Mutating a minibinder against a bacterial transglycosylase SLT domain-containing protein

The target is a bacterial transglycosylase SLT domain-containing protein.

Target sequence: MGLCQFMPGTWDQIAGELDFPANASAFAPELSIEAAAYYMGRLRAQWSAPRPETDRHSLALASYNGGLGNILAAQAKCQGANGYEQIITCLPQVTGAHSRETINYVDHVWRYFKIMLLGD

Starting binder sequence: MYERIVRRKVEEARRSPEPPEEFLEELLILTFLYAYAVDAGLLSPEEEREFLEALREFARAIREKMRRQ

This is the structural model for those sequences.
């Protein structure tokens, strides 16, 4: 469909919140990236309880890939655990095999962080 | 375009009295966007290199602020 994974209705909501031009398209690469940044910031804000930044960002990344509601359900199944590593052990109970894709996605993004920091 | 945005953030971080923690969130989000853009094929090879180089500079600026505390 385009370079963005948003549903059309979701795109319109985000575009309005970011004050995109009326003729903006979800297929415009720069606008799609900006929407992803806004959504990631919103996801990070959802994980507001005090925790290390690596856990907050990992939970936001997992929420981006696997769905915020699913990660919250995994947290509940892990007795309200606060850390990413603990919460993700319960994600298979919520999303089954899709949990592997979510875990791999989070690791994939952190690999970019590690390469960036070490290659400096 | 993204390279310039990140380089502006580098200058802000180096000049700002704000603690390095204020810039860490921005670095994390920008690196997520880099991964997103690379995975989606949105950048030319030159744009990828420029974006990554700017991100490394931003990380350096943040580390420099940490050492000054």
């Amino acid at each position: 469909m385009g370079l963005c994974q948003f549903m059309p209705g979701t795109w319109d909501q985000i575009a309005g919140e970011l004050d995109f031009p009326a003729n903006a398209s979800a297929f415009a690469p720069e606008l799609s990236i900006e929407a992803a940044a806004y959504y990631m910031g919103r996801l990070r804000a959802q994980w507001s309880a005090p925790r290390p930044e690596t856990d907050r960002h990992s939970l936001a990344l997992a929420s981006y890939n696997g769905g915020l509601g699913n990660i919250l359900a995994a947290q509940a199944k892990c007795q309200g655990a606060n850390g990413y590593e603990q919460i993700i052990t319960c994600l298979p109970q919520v999303t089954g095999a899709h949990s592997r894709e979510t875990i791999n996605y989070v690791d994939h993004v952190w690999r970019y962080f590690k390469i960036m920091l070490l290659g400096d | 375009m993204y390279e310039r945005i990140v380089r502006r953030k580098v200058e802000e971080a180096r000049r700002s009295p704000e603690p390095p923690e204020e810039f860490l969130e921005e670095l994390l989000i920008l690196t997520f966007l880099y991964a997103y853009a690379v995975d989606a094929g949105l950048l030319s090879p030159e744009e990828e290199r420029e974006f990554l180089e700017a991100l490394r500079e931003f990380a350096r600026a943040i580390r420099e602020k940490m050492r000054r505390q």

Every structure, gain, loss and neutral effect described here is computed rather than measured.

Does Ile29Met/Tyr36Phe in the binder cost any predicted binding? No, it gains binding, and this mutant becomes the incumbent, the design on which further mutations are made. Both positions lie in the binder's second helix. Met29 rests on target Met40, whereas Ile29 met target Ala37 and Arg44. Phe36 retains target Ile33 and Ala36 and adds Gln5, Ser32 and Tyr64. Dropping the hydroxyl may let the ring settle further in, though either mutation could be responsible.

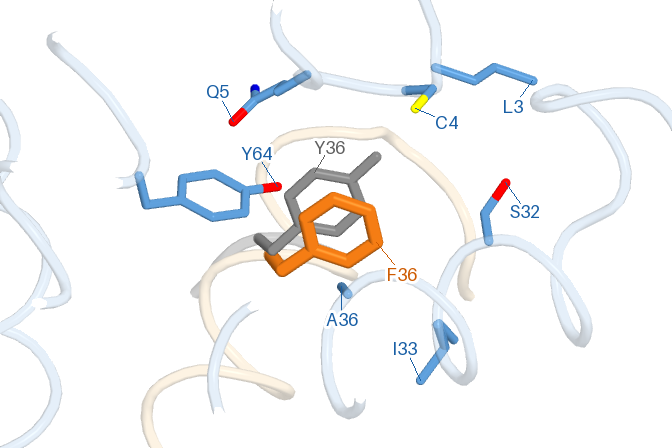
Binder Tyr36Phe near target Gln5, Ser32, Ile33 and Tyr64, with the old side chain gray, the new one orange and target residues blue. Each close-up shows one of several predicted models, with close polar atoms joined by dashes; only those that persist from model to model count as bonds in the text.

What is the call on Leu28Phe/Phe32Asn: keep, cut, or indifferent? Cut; predicted binding worsens sharply. In the incumbent, Leu28 lies against target His57, Trp110 and Phe113, and binder Phe32 sits among target Ala36, Met40, Leu61 and Tyr64. The mutant cannot be placed reliably. A small polar amide probably suits that greasy pocket poorly, and a ring at 28 may be too bulky.

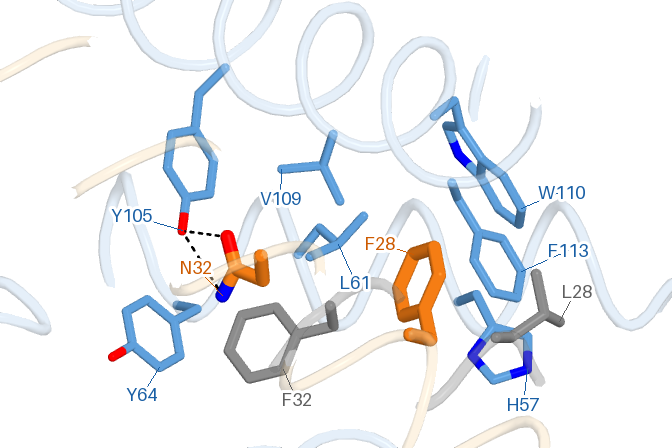
Binder Leu28Phe/Phe32Asn with target His57, Leu61, Tyr64, Trp110 and Phe113.

Is modelled binding tighter, looser, or the same with Leu33Tyr/Arg60Phe? Much looser. Binder Leu33 covers target Ala36 and Ala37, while Arg60, in the binder's third helix, forms a salt bridge with target Asp120. No dependable complex emerges for the mutant. Tyrosine may crowd the alanines, and phenylalanine cannot supply the charge.

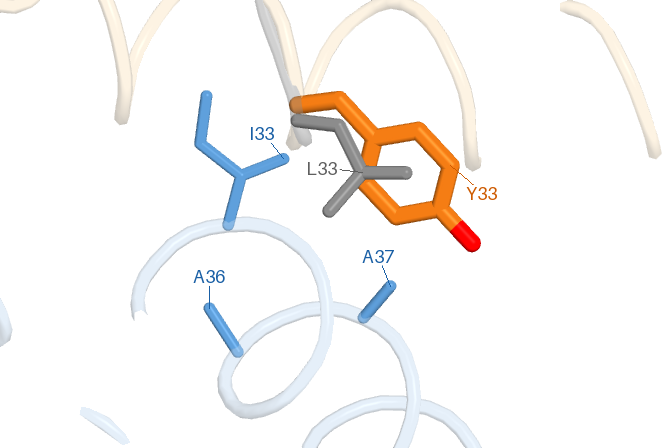
Binder Leu33Tyr beside target Ile33, Ala36 and Ala37.

What is the predicted consequence of Met29Glu/Asp39His for target engagement? Probably weaker engagement. Glu29 gives up target Met40 and finds no stable partner. Binder Asp39 hydrogen-bonded to target His108, but its replacement only grazes target Leu3. The binder also shifts, losing the backbone hydrogen bond from its Leu28 to target His57. Placing a charge beside a nonpolar patch may contribute.

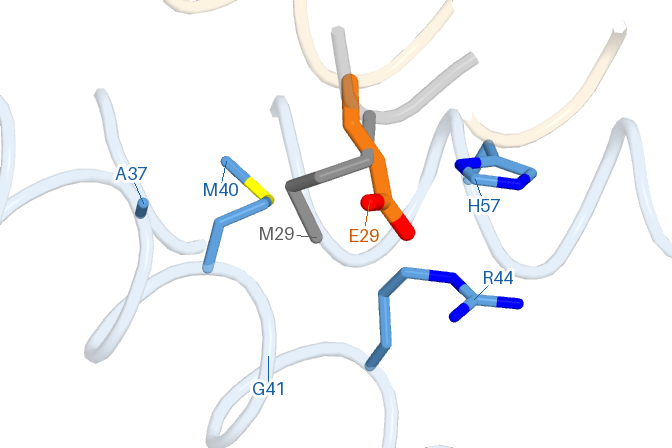
Binder Met29Glu near target Ala37, Met40 and Arg44.

Is the Leu24Asp/Leu27Gly mutant expected to hold the target more tightly? Seemingly not; its grip loosens greatly, and its placement is uncertain. Binder Leu27 leans on target Phe113, which binder Leu24 just brushes. The mutations remove both nonpolar side chains, and glycine may also destabilize the second helix.

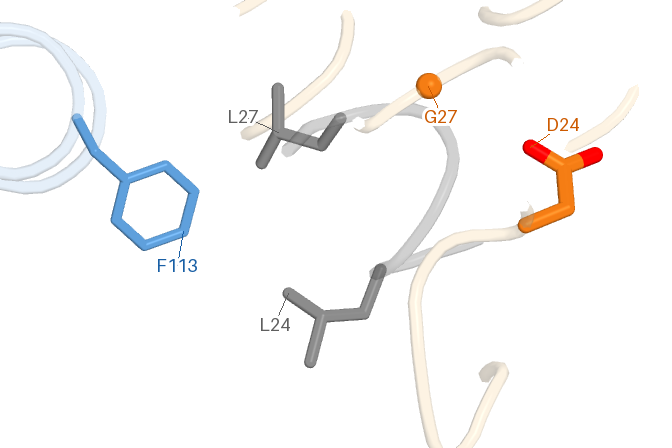
Binder Leu24Asp/Leu27Gly laid onto the incumbent's pose beside target Phe113.

Is Phe32Ser/Ala40Val predicted to be affinity-enhancing, affinity-reducing, or neutral? Strongly affinity-reducing, with no trustworthy bound structure. Binder Ala40 only skims target Leu3 and Gln5, whereas binder Phe32 fills a hydrophobic pocket that serine could hardly occupy. A second collapse on replacing Phe32 suggests the ring is an anchor, although both came with another mutation.

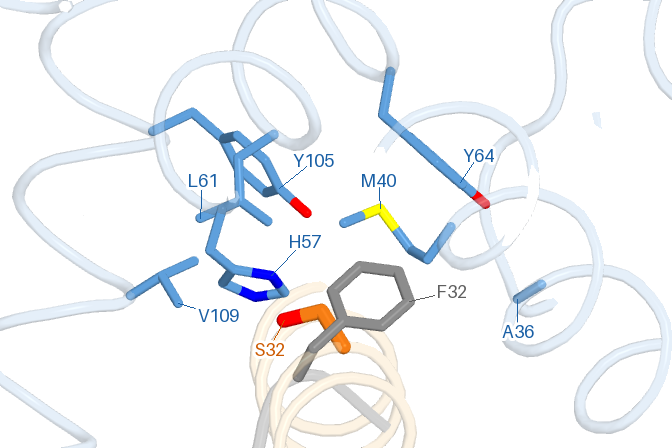
Binder Phe32Ser among target Ala36, Met40, Leu61 and Tyr64.

Does Leu42Ala/Leu55Phe cost anything in computed binding? Yes, a great deal is lost. Leu42, in a binder loop, covers target Pro29 and Ile33, which alanine scarcely reaches. In the third helix, Phe55 keeps target Met116 and adds Phe113, while binder Asp39 stops resting on target His108. The added contact apparently fails to offset the losses, or the larger ring itself strains the fit.

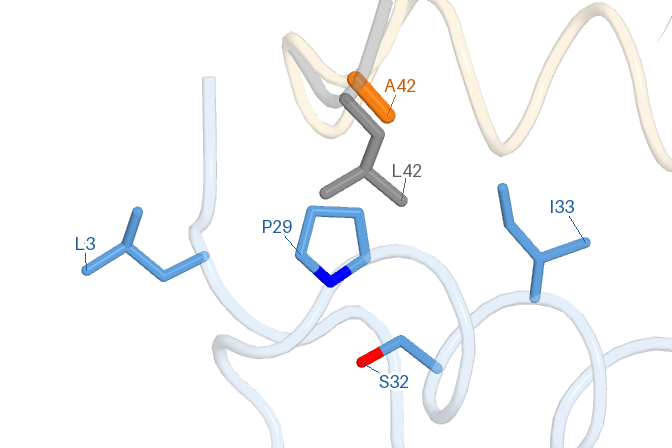
Binder Leu42Ala near target Pro29, Ser32 and Ile33.

Should Met29Ile/Ala37Gly be kept, cut, or met with indifference? Cut; modelled binding is far worse. Ile29 leaves target Met40 and only grazes His57, and binder Gly37 loses the alanine's contact with target Ile33. Binder Tyr34, Asp39 and Leu42 lose contacts too, so glycine may be loosening the helix and the following loop.

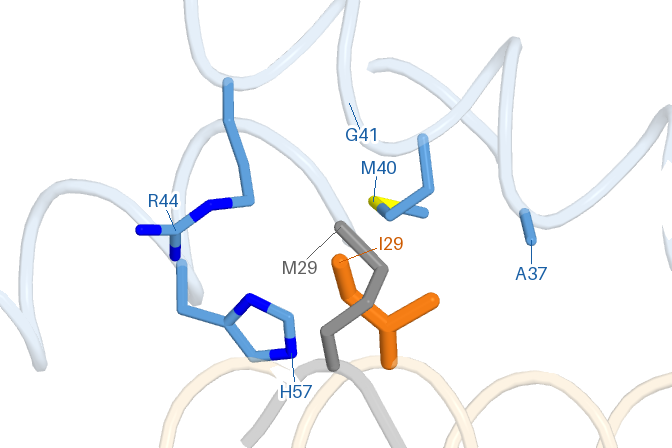
Binder Met29Ile with target Met40, Arg44 and His57.

What is the verdict on Leu28Ala/Ala35Ile: tighter, looser, or the same? Tighter by prediction, making this the new incumbent. Ala28 still meets target His57, Trp110 and Phe113, though without the backbone hydrogen bond. Binder Ile35 reaches target His108 and Val109 as well as the Tyr112 that alanine touched. Filling that space plausibly helps, and the gain comes even though binder Glu25 loses its salt bridge to target Arg44.

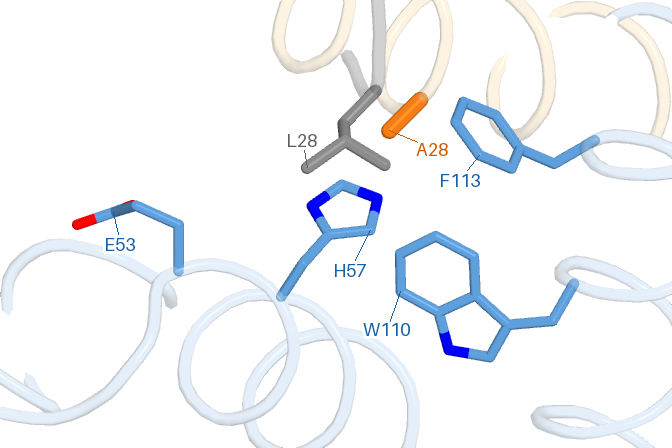
Binder Leu28Ala facing target His57, Trp110 and Phe113.

What should Asp39Leu/Arg63Gln do to predicted engagement? Probably weaken it greatly. In the incumbent, Asp39 lightly touches target Leu3, Gln5 and Tyr105, and binder Arg63 hydrogen-bonds to the backbone of target Met116 and Leu117. Shorter, uncharged glutamine may hold that helix end less well, but without a reliable mutant structure the cause stays open.

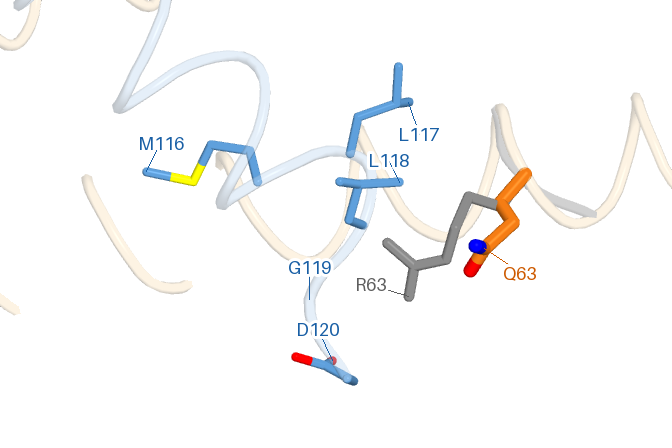
Binder Arg63Gln laid onto the incumbent's pose near target Met116, Leu117 and Asp120.

Does the Tyr2Pro/Thr31Ile mutant hold on more tightly in the prediction? Seemingly yes, and it takes over as incumbent. Ile31 keeps threonine's contacts with target Tyr112 and Phe113 and adds Met116, a largely nonpolar patch that should suit it. Pro2, at the start of the binder's first helix, retains target Ile33 but loses tyrosine's hydrogen bond to the backbone of target Glu30. Neither mutation can be credited alone.

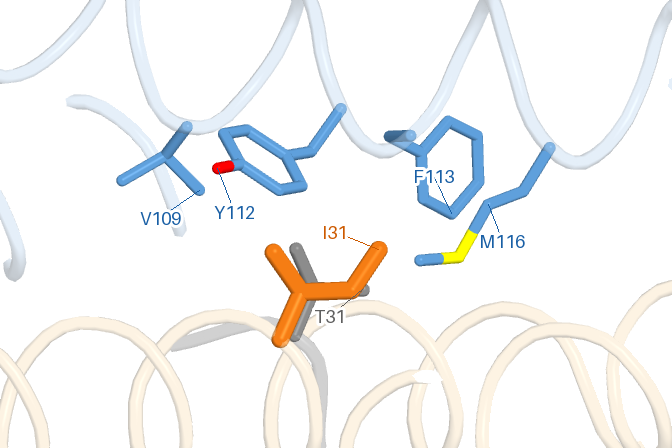
Binder Thr31Ile against target Tyr112, Phe113 and Met116.

Does Ala28Asn/Ala37Ile class as enhancing, reducing, or neutral for computed affinity? Neutral, so the incumbent stays. Asn28 touches the same target residues as alanine. Binder Ile37 adds target Pro29 to its contact with Ile33, but binder Phe36 loses target Ile33 and binder Leu42 loses target Ser32. These changes may simply cancel.

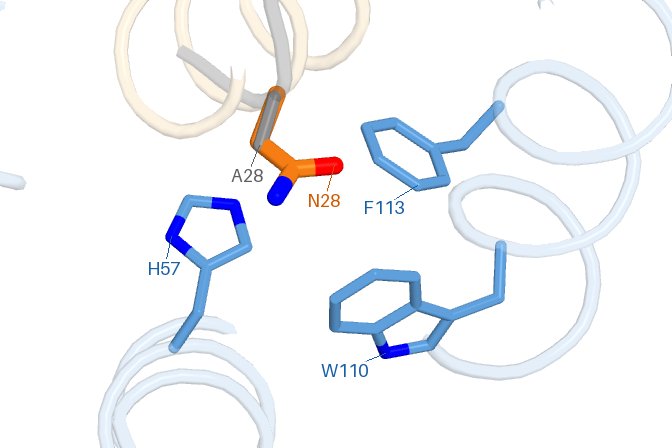
Binder Ala28Asn facing target His57, Trp110 and Phe113.

Is there a predicted binding cost to Met29Ile/Ile31Thr? No cost; binding roughly holds, and the incumbent is retained. Ile29 trades target Met40 for Arg44, and binder Thr31 lets go of target Met116. Possibly in compensation, binder Leu52 picks up that methionine and binder Arg60 pairs with target Asp120. Tolerance of Ile29 hints that Tyr36Phe and Ala37Gly drove their respective earlier results, though the backgrounds differ.

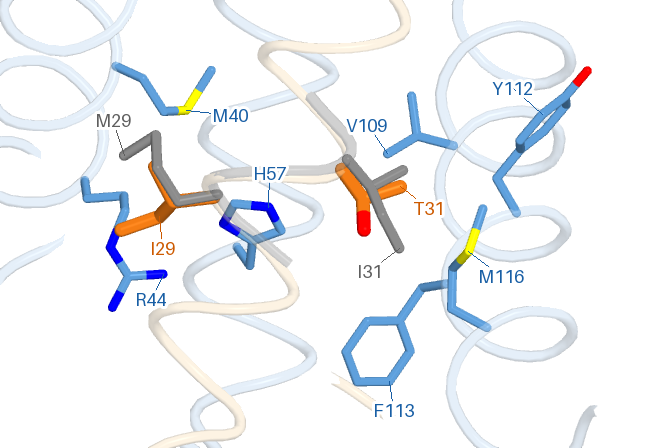
Binder Met29Ile/Ile31Thr with target Met40, Arg44, Tyr112, Phe113 and Met116.

Keep, cut, or indifferent for Met29Phe/Leu33Phe? Cut; expected binding falls steeply, and no convincing complex forms. Binder Met29 rests on target Met40, and binder Leu33 on target Ile33, Ala36 and Ala37. Two rigid rings may not fit where the helices approach so closely, echoing the mutant containing Leu33Tyr.

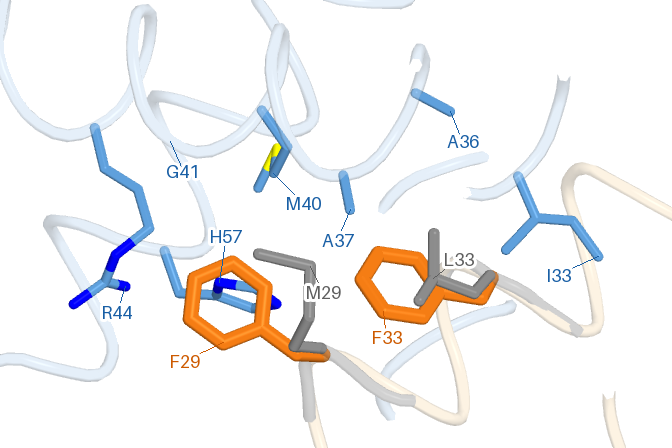
Binder Met29Phe/Leu33Phe along target Ile33, Ala36, Ala37 and Met40.

Does Leu33Lys/Arg56Leu make predicted binding tighter, looser, or the same? Tighter, and both mutations join the incumbent. Lys33 leaves target Ala36 but keeps Ile33 and Ala37, presumably using its flexible carbon chain. In the binder's third helix, Leu56 settles on target Met116, which arginine hardly reached, and binder Met29 gains target Ala37. Better nonpolar coverage is a plausible explanation, though the two mutations are not separated.

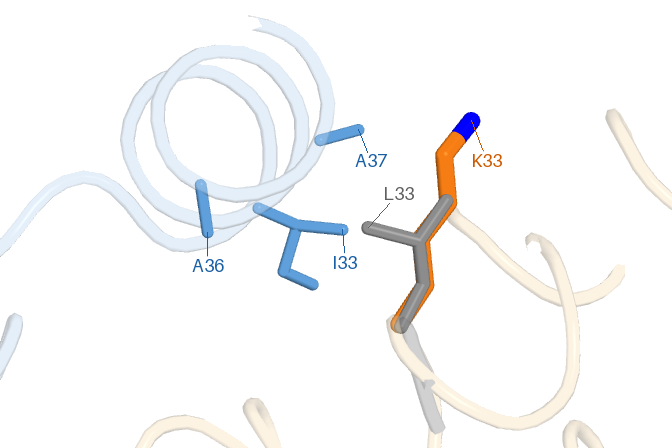
Binder Leu33Lys beside target Ile33, Ala36 and Ala37.

How is Ile31Ala/Tyr34His predicted to affect engagement? It probably weakens, so the incumbent stands. Ala31 keeps target Tyr112 but loses Phe113 and Met116, and binder Leu24 also parts from target Phe113. Binder His34 stays on target Tyr112 and adds a hydrogen bond to it. Since threonine was tolerated at 31, alanine may be too short, though losing the tyrosine could matter too.

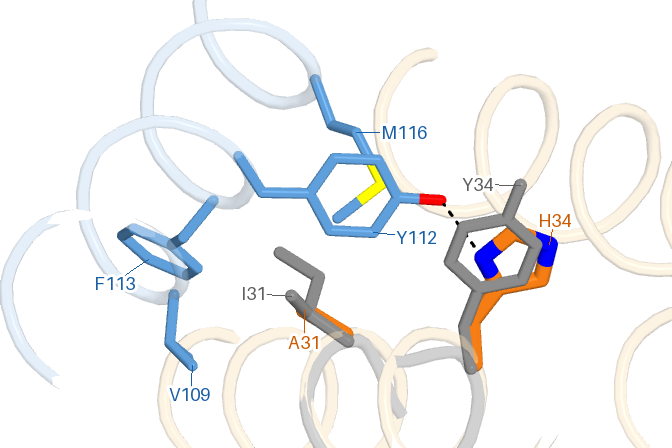
Binder Ile31Ala/Tyr34His near target Tyr112, Phe113 and Met116.

Which design is best overall? It is the one carrying Tyr2Pro/Leu28Ala/Ile29Met/Thr31Ile/Leu33Lys/Ala35Ile/Tyr36Phe/Arg56Leu, predicted to bind far better than the start, with a confidently modelled interface.

Final binder sequence: MPERIVRRKVEEARRSPEPPEEFLEELAMLIFKYIFAVDAGLLSPEEEREFLEALLEFARAIREKMRRQ

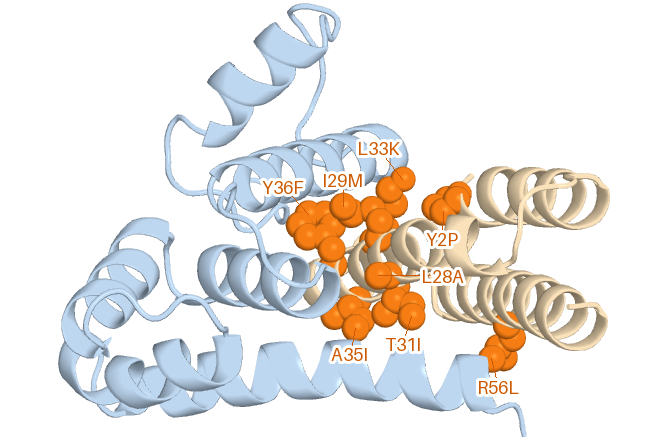
The final complex, with the target pale blue, the binder pale orange and side chains that differ from the start as orange spheres.

What does this target want from a binder? The predictions favor a mostly nonpolar face on the second helix, although paired mutations make each assignment an inference. Phenylalanine suits binder position 32, against target Met40, Leu61 and Tyr64, and position 36, against target Ser32, Ile33 and Tyr64. Isoleucine suits binder positions 31 and 35 around target Tyr112, with threonine tolerated at 31. Binder position 28 can be small, 29 takes methionine or in one setting isoleucine, and 33 takes lysine or leucine. Around this core, the predictions favor binder leucines at 24 and 27 by target Phe113, at 42 by target Pro29, and at 55 and 56 by target Met116, whose backbone binder Arg63 holds.

The predictions disfavor small polar residues at binder position 32, aromatic rings at 28, 29 and 33, acids at 24 and 29, glycine within the second helix, and trimming 31 or 42 to alanine. Both mutants replacing binder Asp39 also fare worse, although the final contacts do not explain why that residue would matter.